User: How does a binder grip an exposed strand edge, where the backbone offers hydrogen bonds and the surrounding side chains mix charge with small nonpolar patches? The target is an LTD domain-containing protein from Adineta.

Target sequence: MEMNTNIDANASEQSNEIQAKPTVQRSAKGPVCIDECSFDGKYIQLANTSALKDADLSGWCLVRSIDNAPEISFTMPANCKLEKRKTVRIYAGNQDGGKSSCDLVSSDFDTWGVGHVIVTRLLNRDKDEKAVHIQRFLS

Starting 84-residue minibinder: SNNSNYDVMGTVELTLEHLENDLDEEGQELLSKLSKKDRKKVFKIFKIKSAAFLAQKPKYSPFVIYAMLISIFKQTVKDYLASQ

Structure prediction before any mutation:
């Protein structure tokens, strides 16, 4: 089965790539942001932009809503530290390799999902929204 | 507007403490020349400059955006010191 970048809003090599890319809006309240959301629903990547301070993400939560469907979520494990200037990917499903030793996997669902409007939020332990990533695919 | 098909970092809220902690050695040396009162003035100027930068809807990754915001803060410190 060929990898299926065509799920990327028709960004596959055979699809029309005109208007294939989504619009993306991000916001953050502090140094940790949602750096990337893969277009195929495989992973969400967080980045710690601080040059000096590690981020303790223990118990923080990623929450995703697609086209206003009920949210899915992943809670960071205990002792979860995102080092300064580093990234971490949180993969959906049963990913078997090709990731760094620091990456995480949510076994609760096989995909982060795909759709037209995809809202991903990062919440701290107090449920305060610390980062948002919104993808909007045309048509 | 024409926000289609590009990546936008809409807002970034950084505290003065975060900005201070993210400066390189040169920036730390410059910062050491400012009183706490002057650092707050610089932070207010930075907030105006950072908002103007983000309003241009730059098409960079969030990691790059953050690095550019830190650079803006460092330059704001430099400019403030030069104006004294």
């Amino acid at each position: 089965m060929e990898m299926n970048t065509n799920i990327d809003a028709n960004a596959s090599e055979q699809s029309n790539e005109i208007q294939a890319k989504p619009t993306v809006q991000r916001s953050a309240k502090g140094p940790v942001c949602i750096d990337e959301c893969s277009f195929d629903g495989k992973y969400i990547q967080l980045a710690n932009t601080s040059a000096l301070k590690d981020a303790d993400l223990s118990g923080w939560c990623l929450v995703r809503s697609i086209d206003n469907a009920p949210e899915i979520s992943f809670t960071m494990p205990a002792n979860c530290k995102l080092e300064k200037r580093k990234t971490v990917r949180i993969y959906a499903g049963n990913q078997d390799g090709g990731k760094s030793s620091c990456d995480l996997v949510s076994s609760d669902f096989d995909t982060w999902g795909v759709g037209h409007v995809i809202v991903t939020r990062l919440l701290n332990r107090d449920k305060d929204e610390k980062a948002v990533h919104i993808q909007r695919f045309l048509s | 507007s024409n926000n289609s098909n590009y990546d936008v970092m809409g807002t970034v809220e950084l505290t003065l403490e975060h900005l201070e902690n993210d400066l390189d050695e040169e920036g730390q040396e410059l910062l050491s020349k400012l009183s706490k009162k002057d650092r707050k003035k610089v932070f207010k100027i930075f907030k105006i400059k950072s908002a103007a930068f983000l309003a241009q809807k730059p098409k960079y990754s969030p990691f790059v955006i953050y690095a550019m915001l830190i650079s803006i803060f460092k330059q704001t410190v430099k400019d403030y010191l030069a104006s004294q």

Advisor: In the model, the binder's strand pairs with the target's backbone from Val24 to Gly30, while its first and fourth helices cover the surface around target Pro31 and Thr49. All structures and binding effects here are computed, not measured.

User: Binder Asn21, in the first helix, grazes target Lys53. Does N21Y strengthen the binder's hold?

Advisor: No, predicted binding gets weaker. The mutant has no reliable bound arrangement, so contacts cannot explain why.

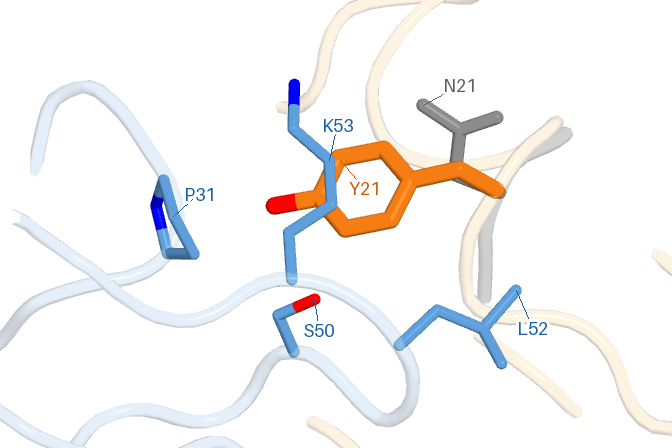
N21Y overlaid on the earlier pose, with the old side chain gray, the new one orange, and target Pro31, Ser50, Leu52 and Lys53 blue. In every panel, a dashed line is a polar contact in that particular model; a bond that most other predictions lack is treated as absent in the text.

User: Gly10, in the binder's strand, makes a backbone hydrogen bond with target Arg26. Does G10Q reduce affinity?

Advisor: No, it greatly raises predicted affinity, and this mutant becomes the working design. Gln10 hydrogen-bonds to Arg26 and lies against it. The binder shifts, its Tyr6 meeting target Pro22 and Phe39 and its Asp7 pairing with target Val24. A side chain probably supplies packing that glycine cannot, and may steady the strand.

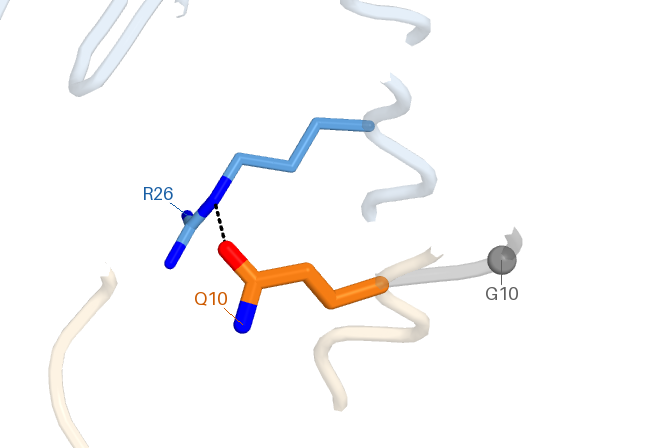
G10Q beside target Arg26.

User: Binder Met9 now pairs with target Val24 and Arg26 and touches Gln25, while binder Val12 brushes target Ala28 and Gly30. What would you expect from M9K with V12N?

Advisor: Probably much weaker binding. No dependable pose emerges. Asparagine generally suits strands less than valine does, but either change could be responsible.

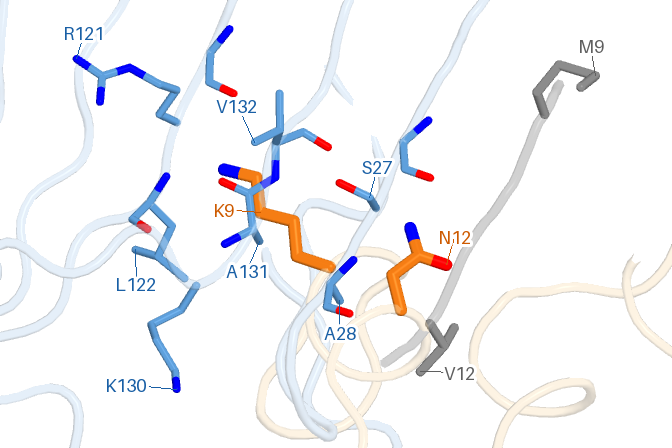
M9K and V12N overlaid on the earlier pose, near target Arg26, Ser27 and Ala28.

User: Verdict on V12F alone, at that light contact with target Ala28 and Gly30?

Advisor: Strongly detrimental, by prediction. The binder cannot be placed with confidence, leaving the cause unclear.

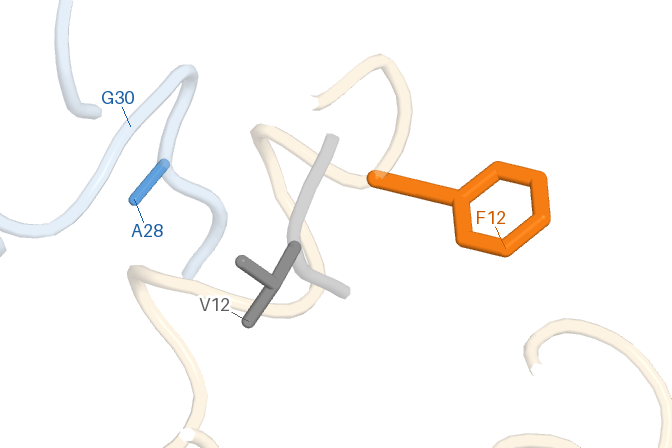
V12F overlaid on the earlier pose, beside target Ala28 and Gly30.

User: Binder Asn21 now skims target Leu52 and Lys53. Does N21D leave binding intact?

Advisor: No, it severely impairs predicted binding. An acid near lysine looks attractive, but there is no trustworthy pose to interpret. Both replacements for Asn21 fare worse than the neutral amide.

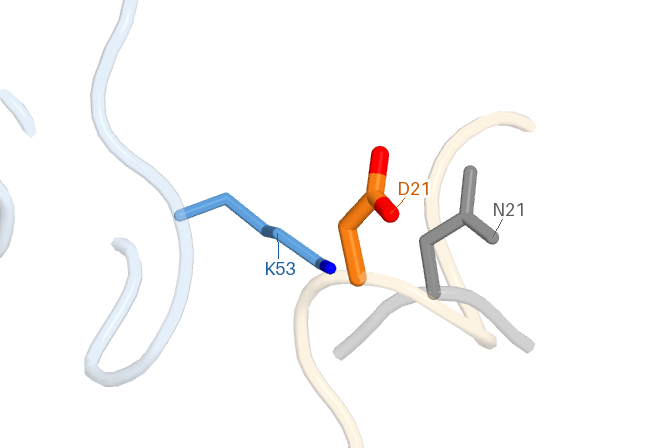
N21D overlaid on the earlier pose, near target Lys53.

User: Binder Gln10 bonds to target Arg26, and Tyr66, in the binder's fourth helix, covers target Pro31, Thr49 and Ser50. Tell me if Q10D with Y66D compromises binding.

Advisor: Yes, modelled binding is badly compromised. Asp10 forms a salt bridge with Arg26 and Asp66 hydrogen-bonds to Thr49, but the ring's broad coverage disappears, as does binder Thr11's pairing with target Ala28. The new polar contacts apparently cannot repay those losses, though neither change is isolated.

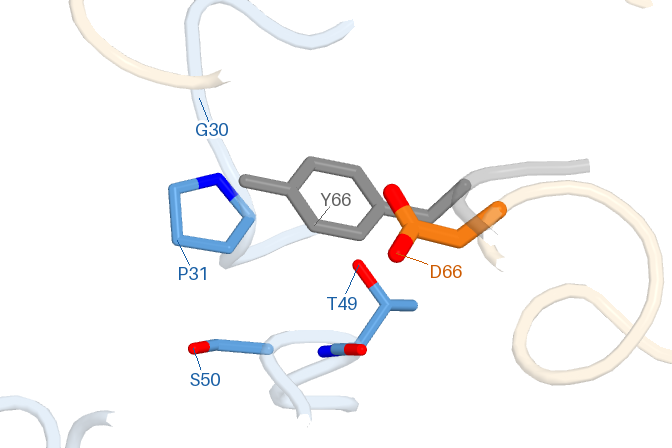
Y66D with target Gly30, Pro31, Thr49 and Ser50.

User: His18, in the binder's first helix, rests on target Gly30. Does H18D strengthen the hold?

Advisor: Yes, it strengthens predicted binding and joins G10Q in the working design. Asp18 hardly reaches Gly30, so direct contacts do not explain the gain. Its negative charge might suit the lysines and arginines around this site.

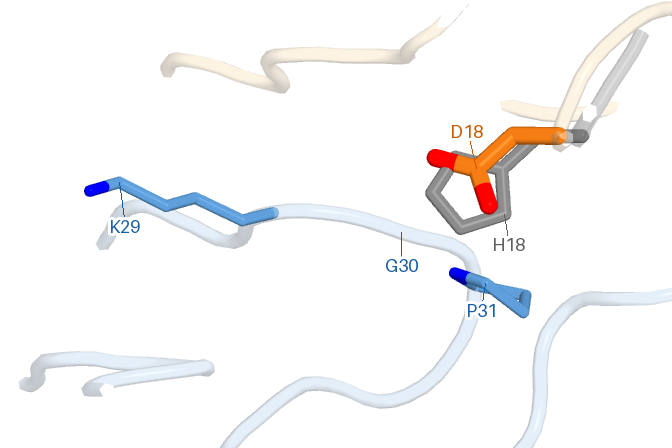
H18D near target Lys29, Gly30 and Pro31.

User: Binder Tyr6, in the loop before the strand, contacts target Pro22, Val24 and Phe39. Does Y6M reduce affinity?

Advisor: No, computed affinity stays about level, and Tyr6 is retained. Methionine keeps the Val24 and Phe39 contacts, suggesting that a flexible nonpolar chain can stand in for the ring.

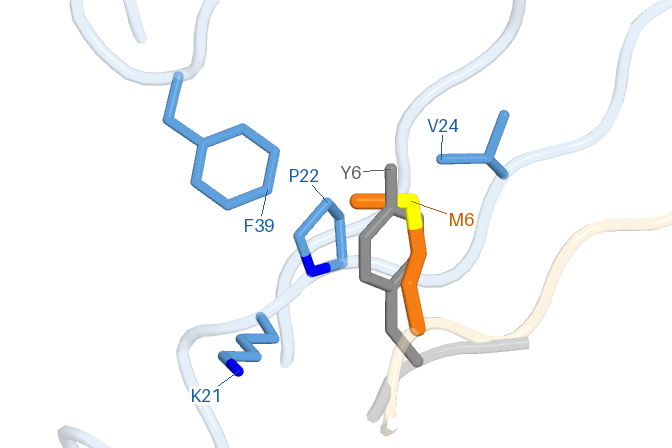
Y6M with target Pro22, Val24 and Phe39.

User: In that binder loop, Asn3 has no steady partner and Asn5 grazes target Lys21. What should N3Y with N5W do to binding?

Advisor: Probably nothing, so neither is kept. Tyr3 reaches target Phe39, and Trp5 lies against target Ala20, Lys21 and Pro22. Ordering a loose end may cost as much as these contacts return.

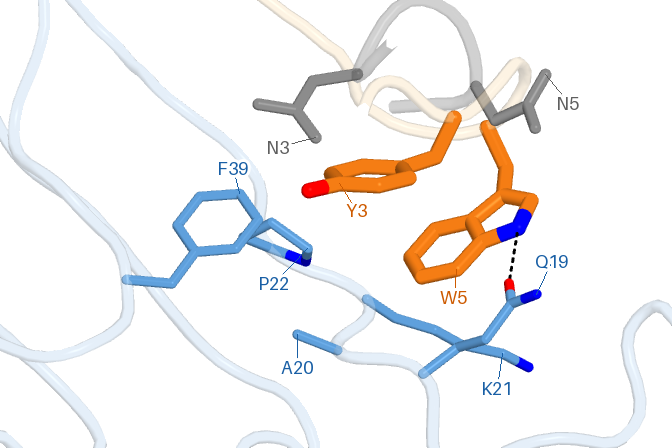
N3Y and N5W near target Ala20, Lys21, Pro22 and Phe39.

User: Phe63, in the binder's fourth helix, sits against target Ala47, Thr49, Arg85 and Thr87. Verdict on F63L?

Advisor: Highly detrimental in the prediction. Leucine retains Thr49 and Arg85 but misses Ala47 and Thr87. This patch seems to need the reach of a flat ring as well as nonpolar character.

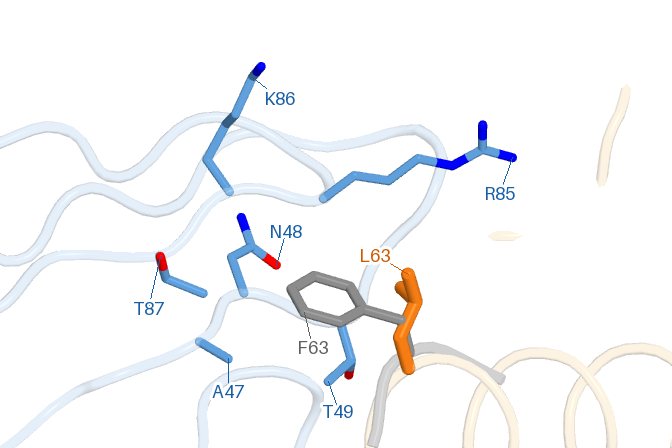
F63L with target Ala47, Thr49, Arg85 and Thr87.

User: Binder Glu13 pairs with target Ala28 and Gly30 and leans on Lys29, while binder loop residue Leu23 brushes target Leu52. Does E13K with L23M leave binding intact?

Advisor: No, predicted binding is greatly impaired, with no convincing pose. Lysine beside target Lys29 could be repulsive, but the effect of L23M cannot be separated out.

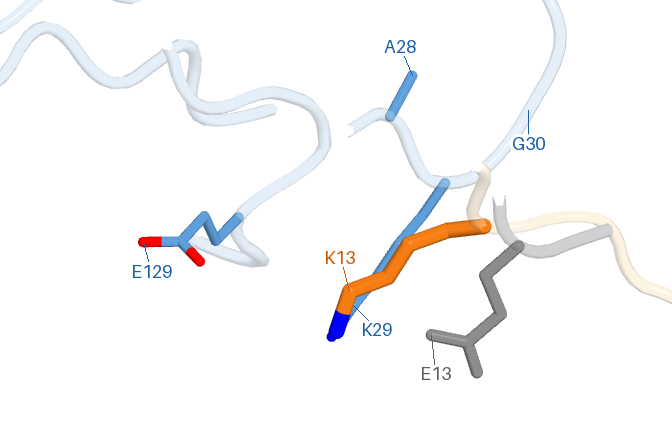
E13K overlaid on the earlier pose, near target Ala28, Lys29, Gly30 and Glu129.

User: Binder Gln10 both bonds to and lies along target Arg26. Tell me if Q10F compromises binding.

Advisor: No, modelled binding is about the same, and Gln10 stays. Phe10 contacts target Arg26 and Cys33, while binder Val12 settles against target Ala28. Extra packing can apparently substitute for the hydrogen bond.

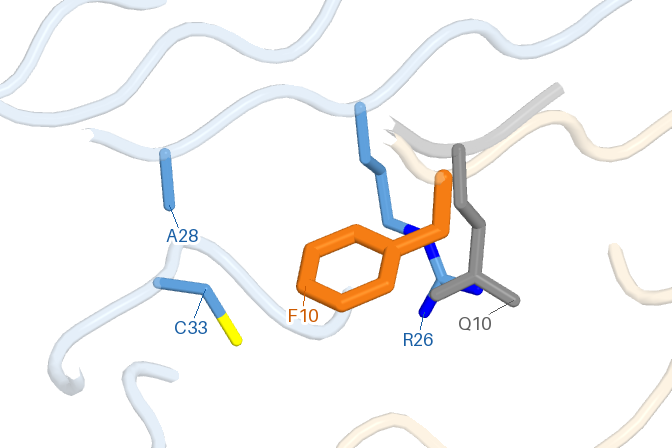
Q10F with target Arg26, Ala28 and Cys33.

User: Asp22, in the binder's first helix, hydrogen-bonds to target Ser50. Does D22F strengthen the hold?

Advisor: No, predicted binding gets much weaker. Phe22 meets target Leu52 and Lys53 instead, and the binder shifts, losing packing against target Val24 and Arg26. The small polar contact probably helps position the whole binder.

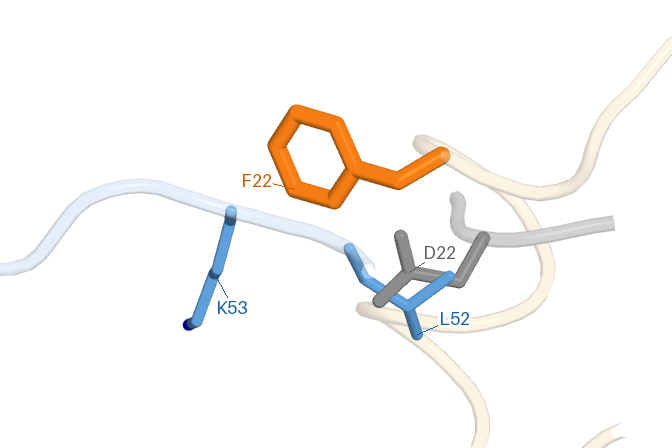
D22F near target Leu52 and Lys53, with the old binder overlaid on the new pose.

User: Binder Phe63 spans target Ala47, Thr49, Arg85 and Thr87, and binder Tyr66 covers target Pro31, Thr49 and Ser50. Does F63Y with Y66I reduce affinity?

Advisor: Yes, it reduces computed affinity. Tyr63 loses Thr87, and Ile66 keeps only Thr49. Thinner coverage probably outweighs contacts gained elsewhere with target Ala28 and Ala51, though each change's share is unknown.

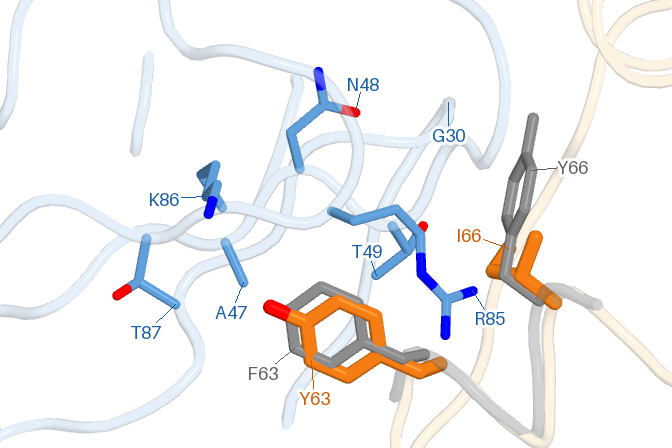
F63Y and Y66I with target Ala47, Thr49, Arg85 and Thr87.

User: Binder Thr11 pairs with target Arg26 and Ala28. What would you expect from T11S plus F63K, which replaces the ring beside target Arg85?

Advisor: Probably far weaker binding. No reliable complex emerges. Lysine could repel Arg85, and serine favors strands less than threonine does, so both may contribute.

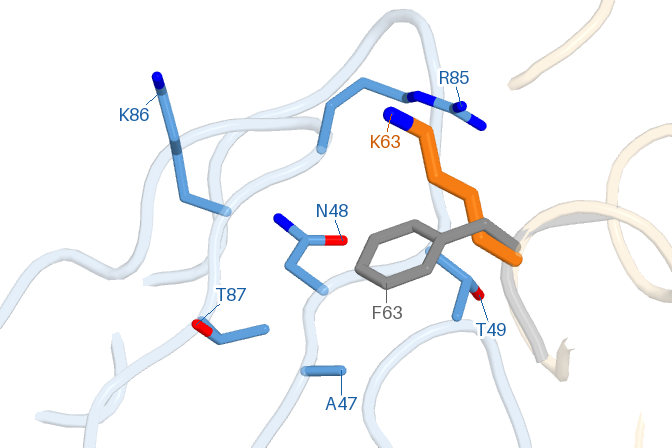
F63K overlaid on the earlier pose, near target Ala47, Thr49, Arg85 and Thr87.

User: Binder Asn5 skims target Lys21, and Pro62, in the binder's fourth helix, touches target Cys33. Verdict on N5E with P62D?

Advisor: Detrimental, as modelled. Glu5 makes a backbone hydrogen bond to Lys21. Asp62 keeps Cys33 and forms a salt bridge with target Arg26, but also approaches target Asp35. That repulsion may outweigh the gains, although P62D is not isolated.

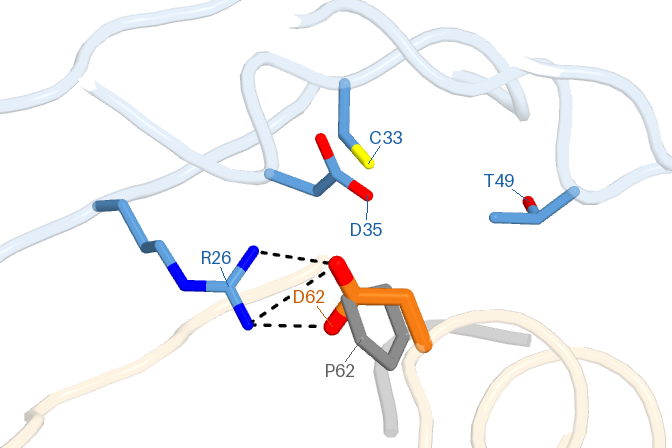
P62D with target Arg26, Cys33 and Asp35.

User: Val8, in the binder's strand, rests on target Val24. Does V8M leave binding intact?

Advisor: Yes, predicted binding is essentially untouched, and Val8 stays. Methionine keeps Val24 and also reaches target Arg26, suggesting room for a longer chain but little reward.

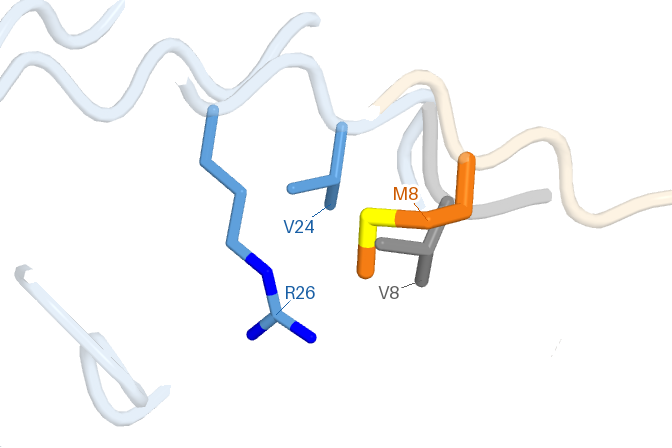
V8M beside target Val24 and Arg26.

User: Binder Met9 pairs with target Val24 and Arg26 and touches Gln25, while binder Val12 grazes target Ala28 and Gly30. Tell me if M9T with V12F compromises binding.

Advisor: It doesn't; it strengthens predicted binding, and both changes enter the working design. Thr9 keeps the backbone pairing and Phe12 lies against Ala28. Binder Thr11 gains a hydrogen bond to target Ser27, while binder Glu13 loses its bond to target Gly30. Strand-favoring threonine may help accommodate the ring, which fares badly alone. However, the lone V12F mutant also lacks H18D, so the credit cannot go simply to M9T.

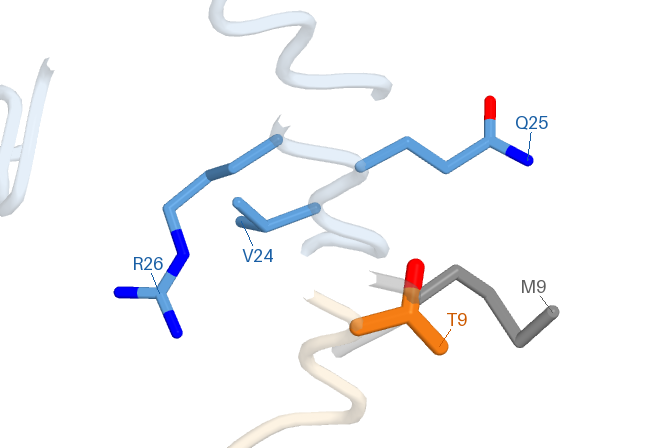
M9T beside target Val24, Gln25 and Arg26.

User: Which design ranks best overall?

Advisor: The one carrying M9T, G10Q, V12F and H18D, predicted to bind far better than the start: SNNSNYDVTQTFELTLEDLENDLDEEGQELLSKLSKKDRKKVFKIFKIKSAAFLAQKPKYSPFVIYAMLISIFKQTVKDYLASQ

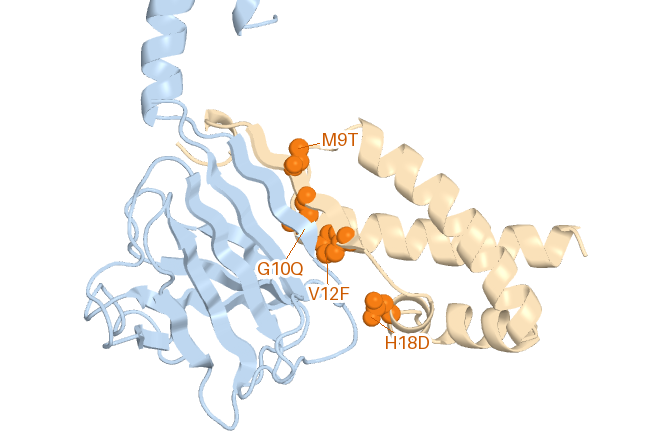
The final complex, with the target pale blue, the binder pale orange, and side chains that differ from the start as orange spheres.

User: What does this target want from a binder?

Advisor: The predictions favor a binder strand, residues 7 to 13, paired with target Val24, Arg26 and Ala28, with glutamine or phenylalanine at position 10 lying against Arg26. Binder Phe12 is favored only in the company of Thr9 and Asp18. On the binder's helices, they favor Phe63 and Tyr66 spreading their rings around target Thr49, Pro62 against target Cys33, Asp22 bonding to target Ser50, aspartate at 18 and asparagine at 21.

Binder positions 6 and 8 tolerate methionine, and extra rings at 3 and 5 bring no predicted gain. The predictions argue against shrinking Phe63 or putting bulky rings at 21 or 22. Less certainly, since the evidence comes from paired changes, they disfavor lysine at 9, 13 or 63, an acid at 62, and losing the ring at 66.